Designing a minibinder for the flagellar protein FliT

The target is the flagellar protein FliT from Tissierellia, possibly just one domain of it: MDANLNYEELLEQRSKSVDNILNNLKSWDGELDSGLEIIGLNQEEIDKIDTLNLQLSRFPHAQNEEYIETIKEIIKEQKKFQDTIKKQKEFLIESMQQLNKKDKVIKNYIHTSKNSLFIDKDVK

The starting design is an 82-residue minibinder: QSYLRELIREYRQAIAIAREIARLIARREREHPDEDDDERAEERARLREFLIAFVPLVRDFRRLLYLYARDEFDRFLDDDDD

Predicted starting complex, target first:
Amino acid sequence: MDANLNYEELLEQRSKSVDNILNNLKSWDGELDSGLEIIGLNQEEIDKIDTLNLQLSRFPHAQNEEYIETIKEIIKEQKKFQDTIKKQKEFLIESMQQLNKKDKVIKNYIHTSKNSLFIDKDVK
Amino acid sequence: QSYLRELIREYRQAIAIAREIARLIARREREHPDEDDDERAEERARLREFLIAFVPLVRDFRRLLYLYARDEFDRFLDDDDD
């Protein structure tokens, strides 16, 4: 039996999965719903890589410069993905602050005609 | 190595963000359990949608750091909570 054939196939499968992750991240259109799909696809590819790395651990020098450099590029793209999502969180928080301002004005307007509910500052 | 240390710092910050949003949701539900304000209900829904996306994103980031520097990353996590 030729162990080299199995080793090279494992490396090829890992390289394909790593490339898939990178392409998925680069293809993101900036929308949250498509981002969720990309996250799910990448979880599947990382699962494959974990299995392949376990199988490759019995071979010396399985980690090579090309693999590591591609992982670094993936991390760079993942950080861009996360930064975009963090901006959406910041935007949501800003919207909450504007809503608290509106609530203060609305409470003054409504408290004579309606059951008023105070929004506690500690909610934030 | 300083690059890995920076990445781990970003990972810890992402975890802190997820915990902050989860705490905010829990606080809002406790303080306004029977809320008839549609804007407040929409606010909670948007917070949940964000958390649903962000938690698995942070998990993917941790897994990518493991692929990059497994042994060194584990050492840094042992100095912090798991």

The site lies on the target's helices. Hydrophobic residues such as L32, L36, I39, I46, I75, I85, L92 and M96 sit among polar and charged ones such as Q43, D50, Q78, K79, K89 and D103. The binder's second helix makes most of the starting contacts, and its first helix adds the rest. Every structure and outcome here is a computed prediction, and none has been tested in an assay. Each round changes the parent, meaning the best design so far, and is compared with it. Numbered positions always refer to the binder.

Round 1. What happens with F to I at position 50, L to I at 57, F to R at 61 and L to R at 64, all in the second helix? Result: The variant is predicted to bind much more weakly, with no reliable placement on the target. In the parent, F50 covers target I85 and K89, while L57 meets target I39, F81, Q82 and I85. Binder F61 lies along target Q78, K79 and Q82, and binder L64 against target I46, I74 and Q78. Putting charges into this largely greasy face is probably costly, though no single change can be blamed.

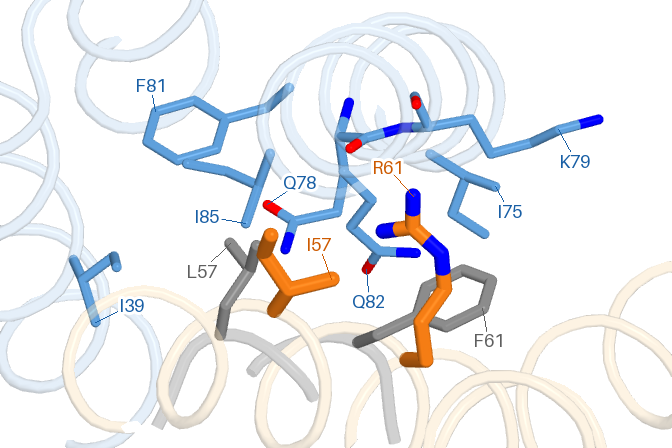
L to I at 57 and F to R at 61, overlaid on the parent's pose near target I39, Q78, F81 and I85, with old side chains gray, new ones orange and target residues blue. Only one of the repeated predictions is pictured each time, with dashes for its possible hydrogen bonds; some don't hold up in repeat predictions, and the text doesn't count them.

Round 2. How does the binder fare with I to L at position 21, L to Q at 24, R to V at 40 and F to N at 61? Result: Predicted binding is far weaker, and the complex cannot be modelled with confidence. The parent's I21 touches target K89, its L24 touches target M96, and its R40 forms a salt bridge with target D103. Valine cannot make that bridge, and glutamine and asparagine offer less nonpolar surface than the residues they replace. Any of these losses may matter.

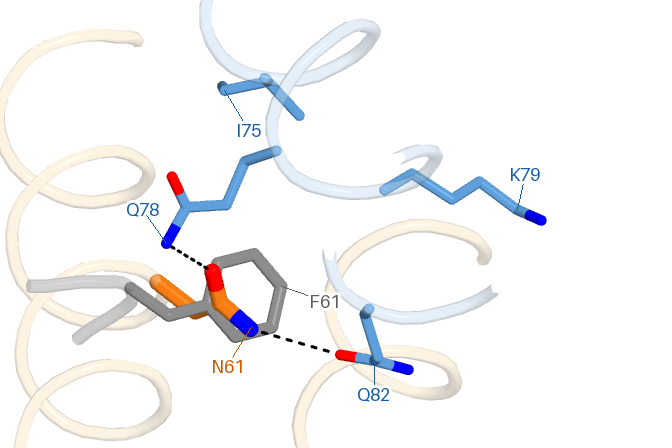
F to N at 61, with target I75, Q78, K79 and Q82.

Round 3. What does L to Q at position 64 do alone? Result: This one change is predicted to make the binder hold much more weakly. No dependable binding arrangement remains to inspect, but the parent's leucine nestles against target I46, I74 and Q78. Glutamine is similar in size and carries an amide that needs hydrogen-bond partners. The likely lesson, consistent with the arginine in round 1, is that this spot needs a nonpolar side chain.

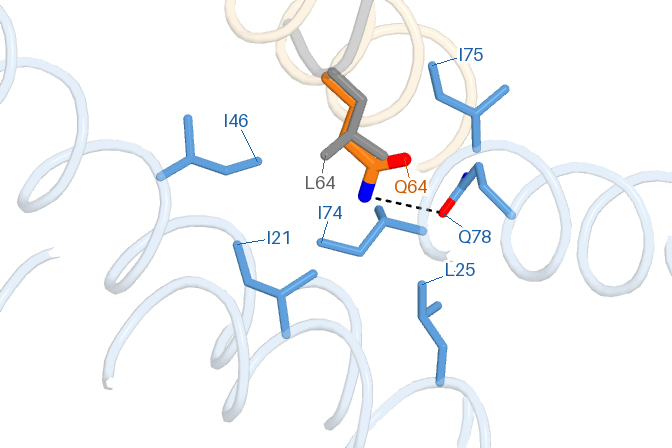
L to Q at 64, with target I46, I74, I75 and Q78.

Round 4. And F to P at position 61? Result: The design is predicted to bind far more weakly, and its position on the target becomes uncertain. Proline removes the ring that rests on target Q78, K79 and Q82, and it also tends to break helices. Either effect could be responsible, although the variants with arginine and asparagine here lose the ring too.

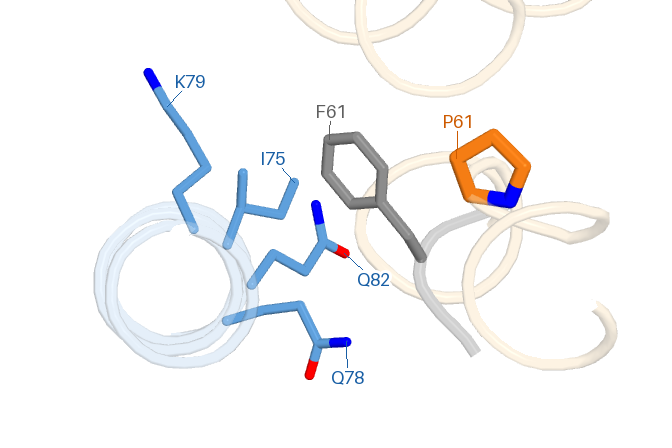
F to P at 61, overlaid on the parent's pose beside target I75, Q78, K79 and Q82.

Round 5. Does E to G at position 6, in the first helix, make a difference? Result: Predicted binding is about the same, so the parent stays. Binder E6 only brushes target K79, and glycine makes no lasting contact. Elsewhere, binder L24 gains target I93 and binder P56 loses target I39. In this parent, the glutamate seems to contribute little.

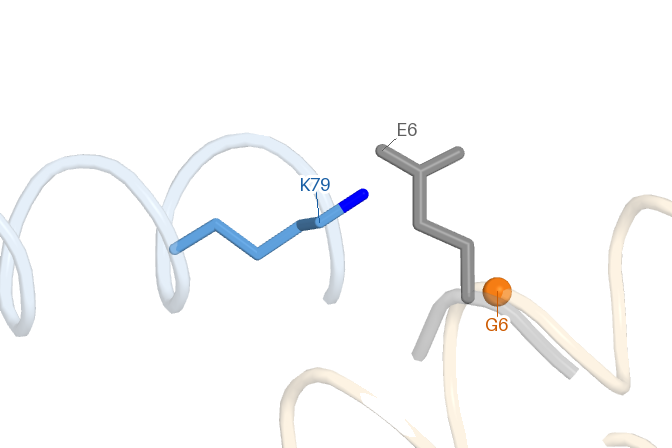
E to G at 6, with target K79.

Round 6. What comes of D to F at position 60, in the second helix? Result: The variant is predicted to bind more tightly and becomes the parent. The aspartate merely skims the target, whereas the ring settles against target I21, N42, Q43, I46 and Q78. It probably fills underused space, covering both isoleucines and the carbon portions of the polar side chains. Nearby, binder R63 gains a hydrogen bond to target Q43, and binder L64 shifts from target I46 to I75.

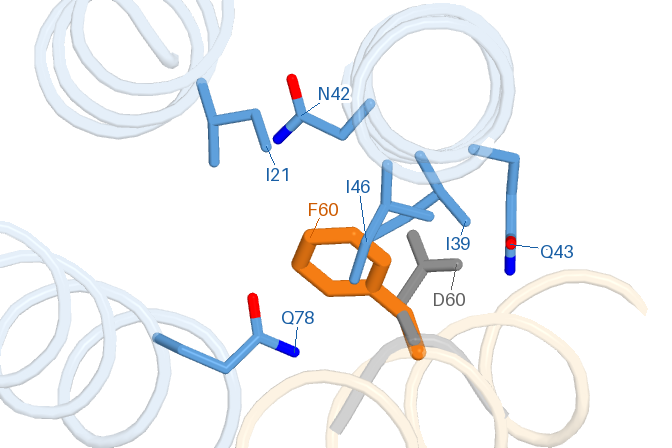
D to F at 60, with target I21, N42, Q43, I46 and Q78.

Round 7. What about Y to F at position 3, E to Q at 35, E to Y at 43 and Y to R at 68? Result: Together they are predicted to weaken binding greatly, leaving no trustworthy model of the complex. In the parent, Y3 hardly reaches the target, E35 sits in a loop without steady contact, and E43 lies on target M96 and L99. Binder Y68 covers target I68, I71, K72 and I75. An arginine among those isoleucines and beside a lysine is a plausible cause, but it is not tested alone.

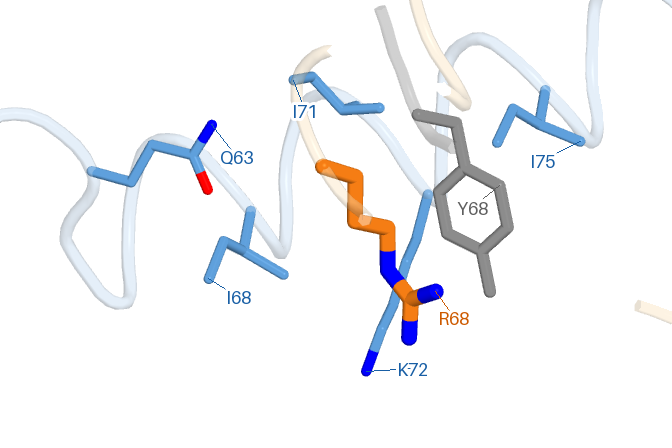
Y to R at 68, with target I68, I71, K72 and I75.

Round 8. How do I to L at position 21, R to Y at 28, E to K at 43 and A to I at 53 work together? Result: This design is predicted to bind more tightly, and all four changes carry forward. Where A53 touches only target L36, isoleucine also reaches target L32, G35, I39 and I85, a mostly hydrophobic patch. Binder K43 keeps target M96 and L99, adds L92 and hydrogen-bonds to S95. Binder L21 stays on target K89, and binder Y28 stays on target M96 but loses the arginine's hydrogen bond to N100. Fuller packing may explain the gain, though the credit cannot be divided.

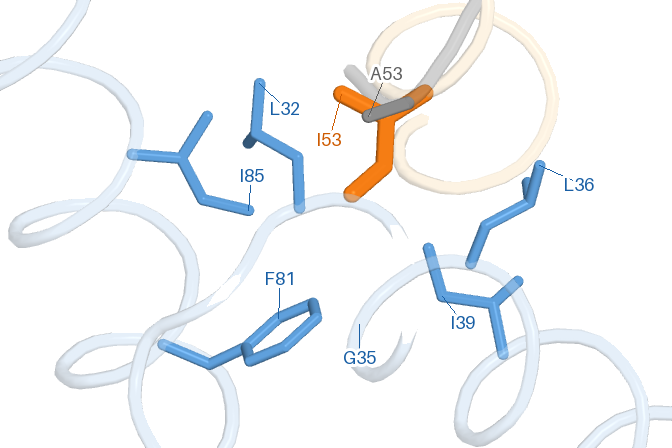
A to I at 53, with target L32, G35, L36, I39 and I85.

Round 9. What follows from P to E at position 56, within the second helix? Result: Tighter binding is predicted, and this becomes the parent. Proline just grazes target L36, I39 and Q43, while glutamate rests on L36 and I39. No salt bridge appears, so the benefit may come from the side chain's carbon stem or from a more regular helix. Binder I52 also gains target L36, while binder I53 gives up target G35 and I39.

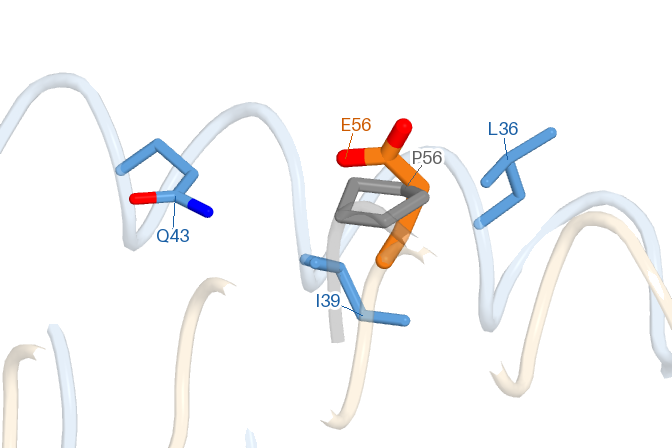
P to E at 56, with target L36, I39 and Q43.

Round 10. Does reversing a charge, E to R at position 39, matter? Result: Predicted binding is essentially unchanged, and the change is not kept. The glutamate leans on target L99, whereas the arginine sits near the like-charged target K102. That looks unfavorable, but water may soften the repulsion at this end of the interface.

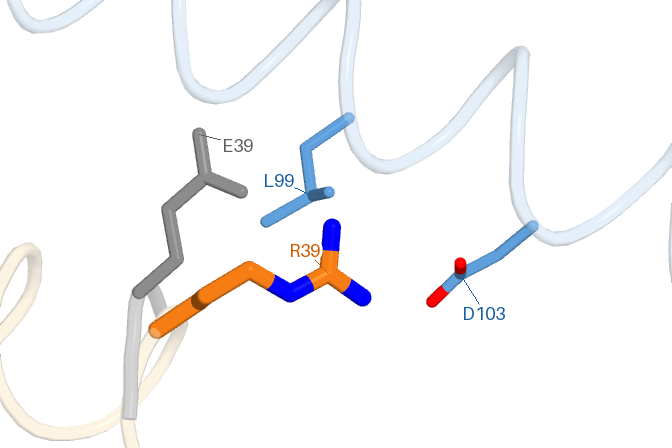
E to R at 39, with target L99 and D103.

Round 11. What is the effect of Q to E at position 13, in the first helix? Result: The variant is predicted to bind about as tightly as the parent, which stays. Glutamine has no regular partner on the target, and glutamate forms a salt bridge with target K86. Such a pair may only repay the cost of drawing both charges out of water.

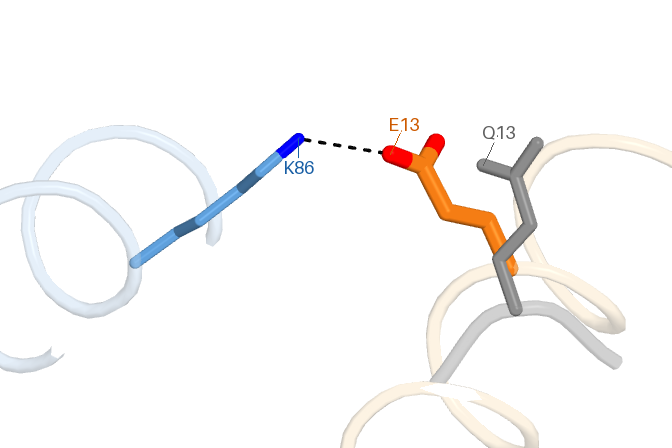
Q to E at 13, with target K86.

Round 12. How does L to A at position 47 turn out? Result: The binder is predicted to hold more weakly. Leucine presses against target L92 and M96, which alanine can scarcely reach, so hydrophobic surface is probably left poorly covered. Binder R40 also loses a hydrogen bond to target N100.

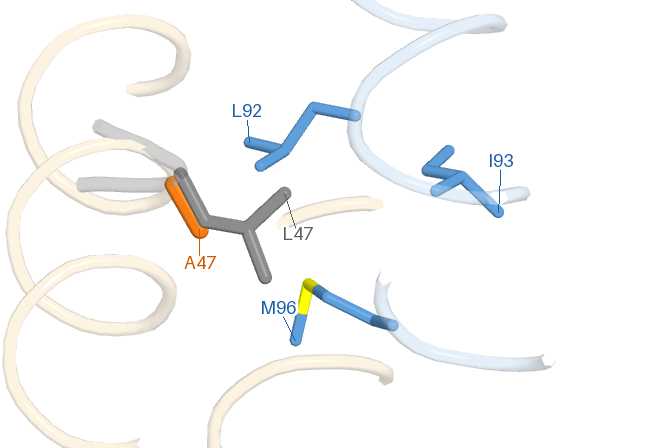
L to A at 47, with target L92, I93 and M96.

Round 13. What do E to R at position 6, K to V at 43, L to W at 47 and F to Y at 54 bring? Result: The set is predicted to bind more weakly. Binder W47 keeps target L92 and M96 and adds a hydrogen bond to the L92 backbone, but the other changes give something up. The salt bridge that this parent's E6 makes with target K79 becomes a pairing of like charges. Binder V43 retains only target L99, and binder Y54 keeps target I85 but loses K86 and K89. These losses may outweigh anything tryptophan offers.

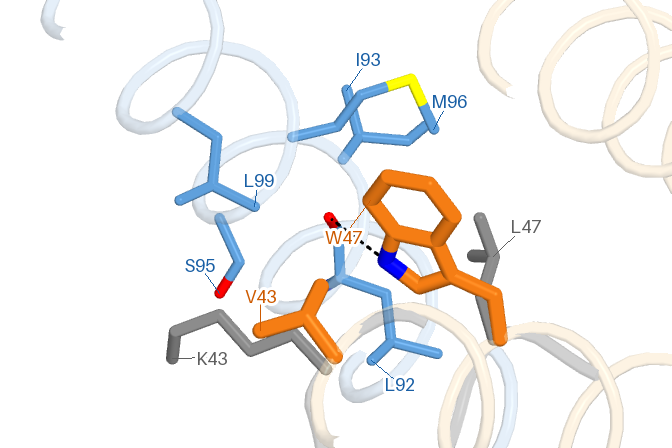
L to W at 47 and K to V at 43, with target L92, S95, M96 and L99.

Round 14. What happens with L to F at position 21, Y to F at 28, E to Q at 39 and L to Y at 57? Result: Much weaker binding is predicted. The first three keep their partners, target K89, M96 and L99 respectively. Binder Y57 stays on target F81 and Q82 but trades I39 for a hydrogen bond to Q78. Binder F50 loses target I85, and binder I52 loses target L36. Tyrosine may fit poorly in the leucine's space, though the contacts do not fully explain so large a drop.

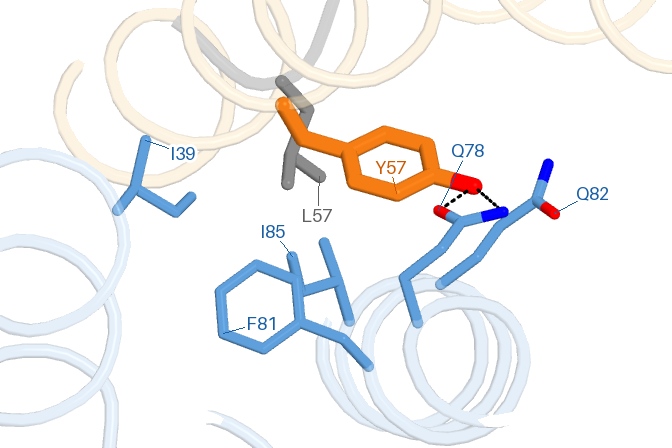
L to Y at 57, with target I39, Q78, F81 and Q82.

Round 15. What about E to D at position 49, F to L at 50, E to I at 56 and F to V at 60? Result: This combination is predicted to bind more weakly. Binder D49 no longer sits near the like-charged target D33, which should help. However, binder L50 loses target I85, and binder I56 loses target L36. Binder V60 touches only target Q43, giving up N42, I46 and Q78. Shrinking the two aromatic side chains is a likely cause, in keeping with round 6.

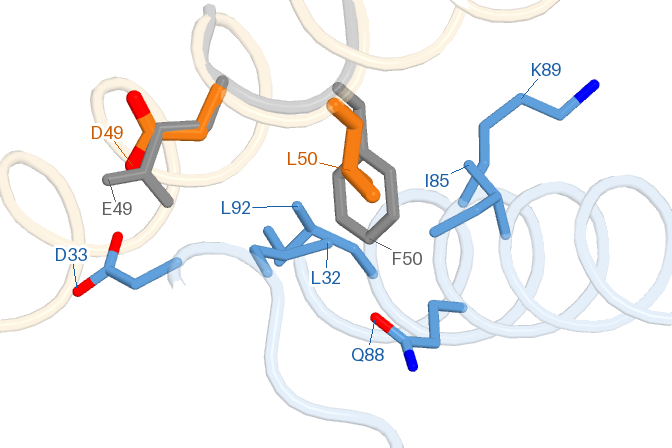
F to L at 50 and E to D at 49, with target L32, D33, I85 and K89.

Round 16. How does the design respond to L to A at position 7, L to R at 24, I to R at 52 and E to Q at 56? Result: It is predicted to bind more weakly, so the parent stays. Binder L7 rests on target I75 and K79, while alanine only brushes I75. Binder R24 keeps target I93, but binder R52 makes just a glancing contact with target L36, and binder Q56 keeps only target I39. Thinner cover over target L36 and I75 may account for the loss.

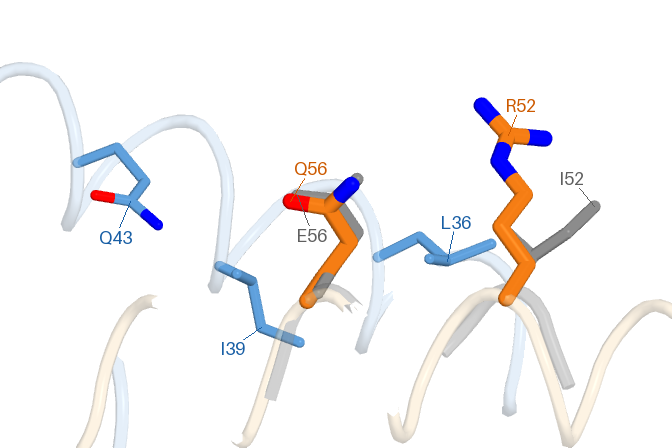
E to Q at 56 and I to R at 52, with target L36, I39 and Q43.

The best design is the one from round 9, which carries the changes of rounds 6, 8 and 9 and is predicted to bind far more tightly than the start: QSYLRELIREYRQAIAIARELARLIARYEREHPDEDDDERAEKRARLREFLIIFVELVRFFRRLLYLYARDEFDRFLDDDDD

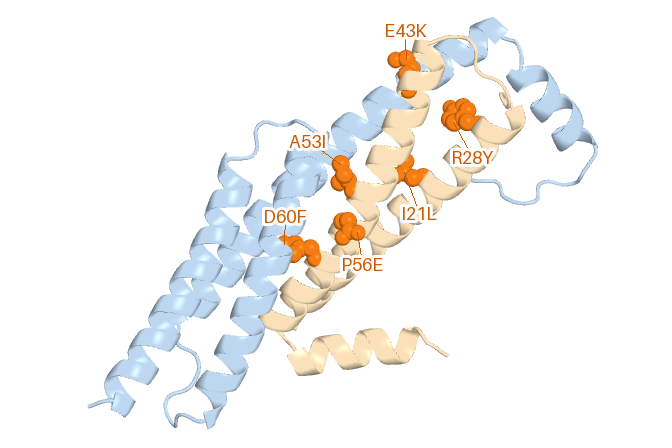
The whole final complex, with the target pale blue, the binder pale orange and the side chains that differ from the start shown as orange spheres.

The predictions favor a long, largely hydrophobic face on the binder's second helix. Single changes give the clearest evidence: leucine at 64 by target I74 and I75, phenylalanine at 60 by target I46 and Q78, leucine at 47 on target L92 and M96, and glutamate over proline at 56. Phenylalanine at 61 is also far preferred to proline. Grouped changes give less certain support for aromatic rings at 50, 54 and 68, isoleucine at 53, leucine at 57 and lysine at 43.

Binder R40 and R63 pair with the target's aspartates, but an extra salt bridge from position 13 brings no predicted gain, and position 39 tolerates either charge. The predictions argue against polar or charged side chains in the hydrophobic center, proline within the binding helix, and smaller residues where a large one already covers the target.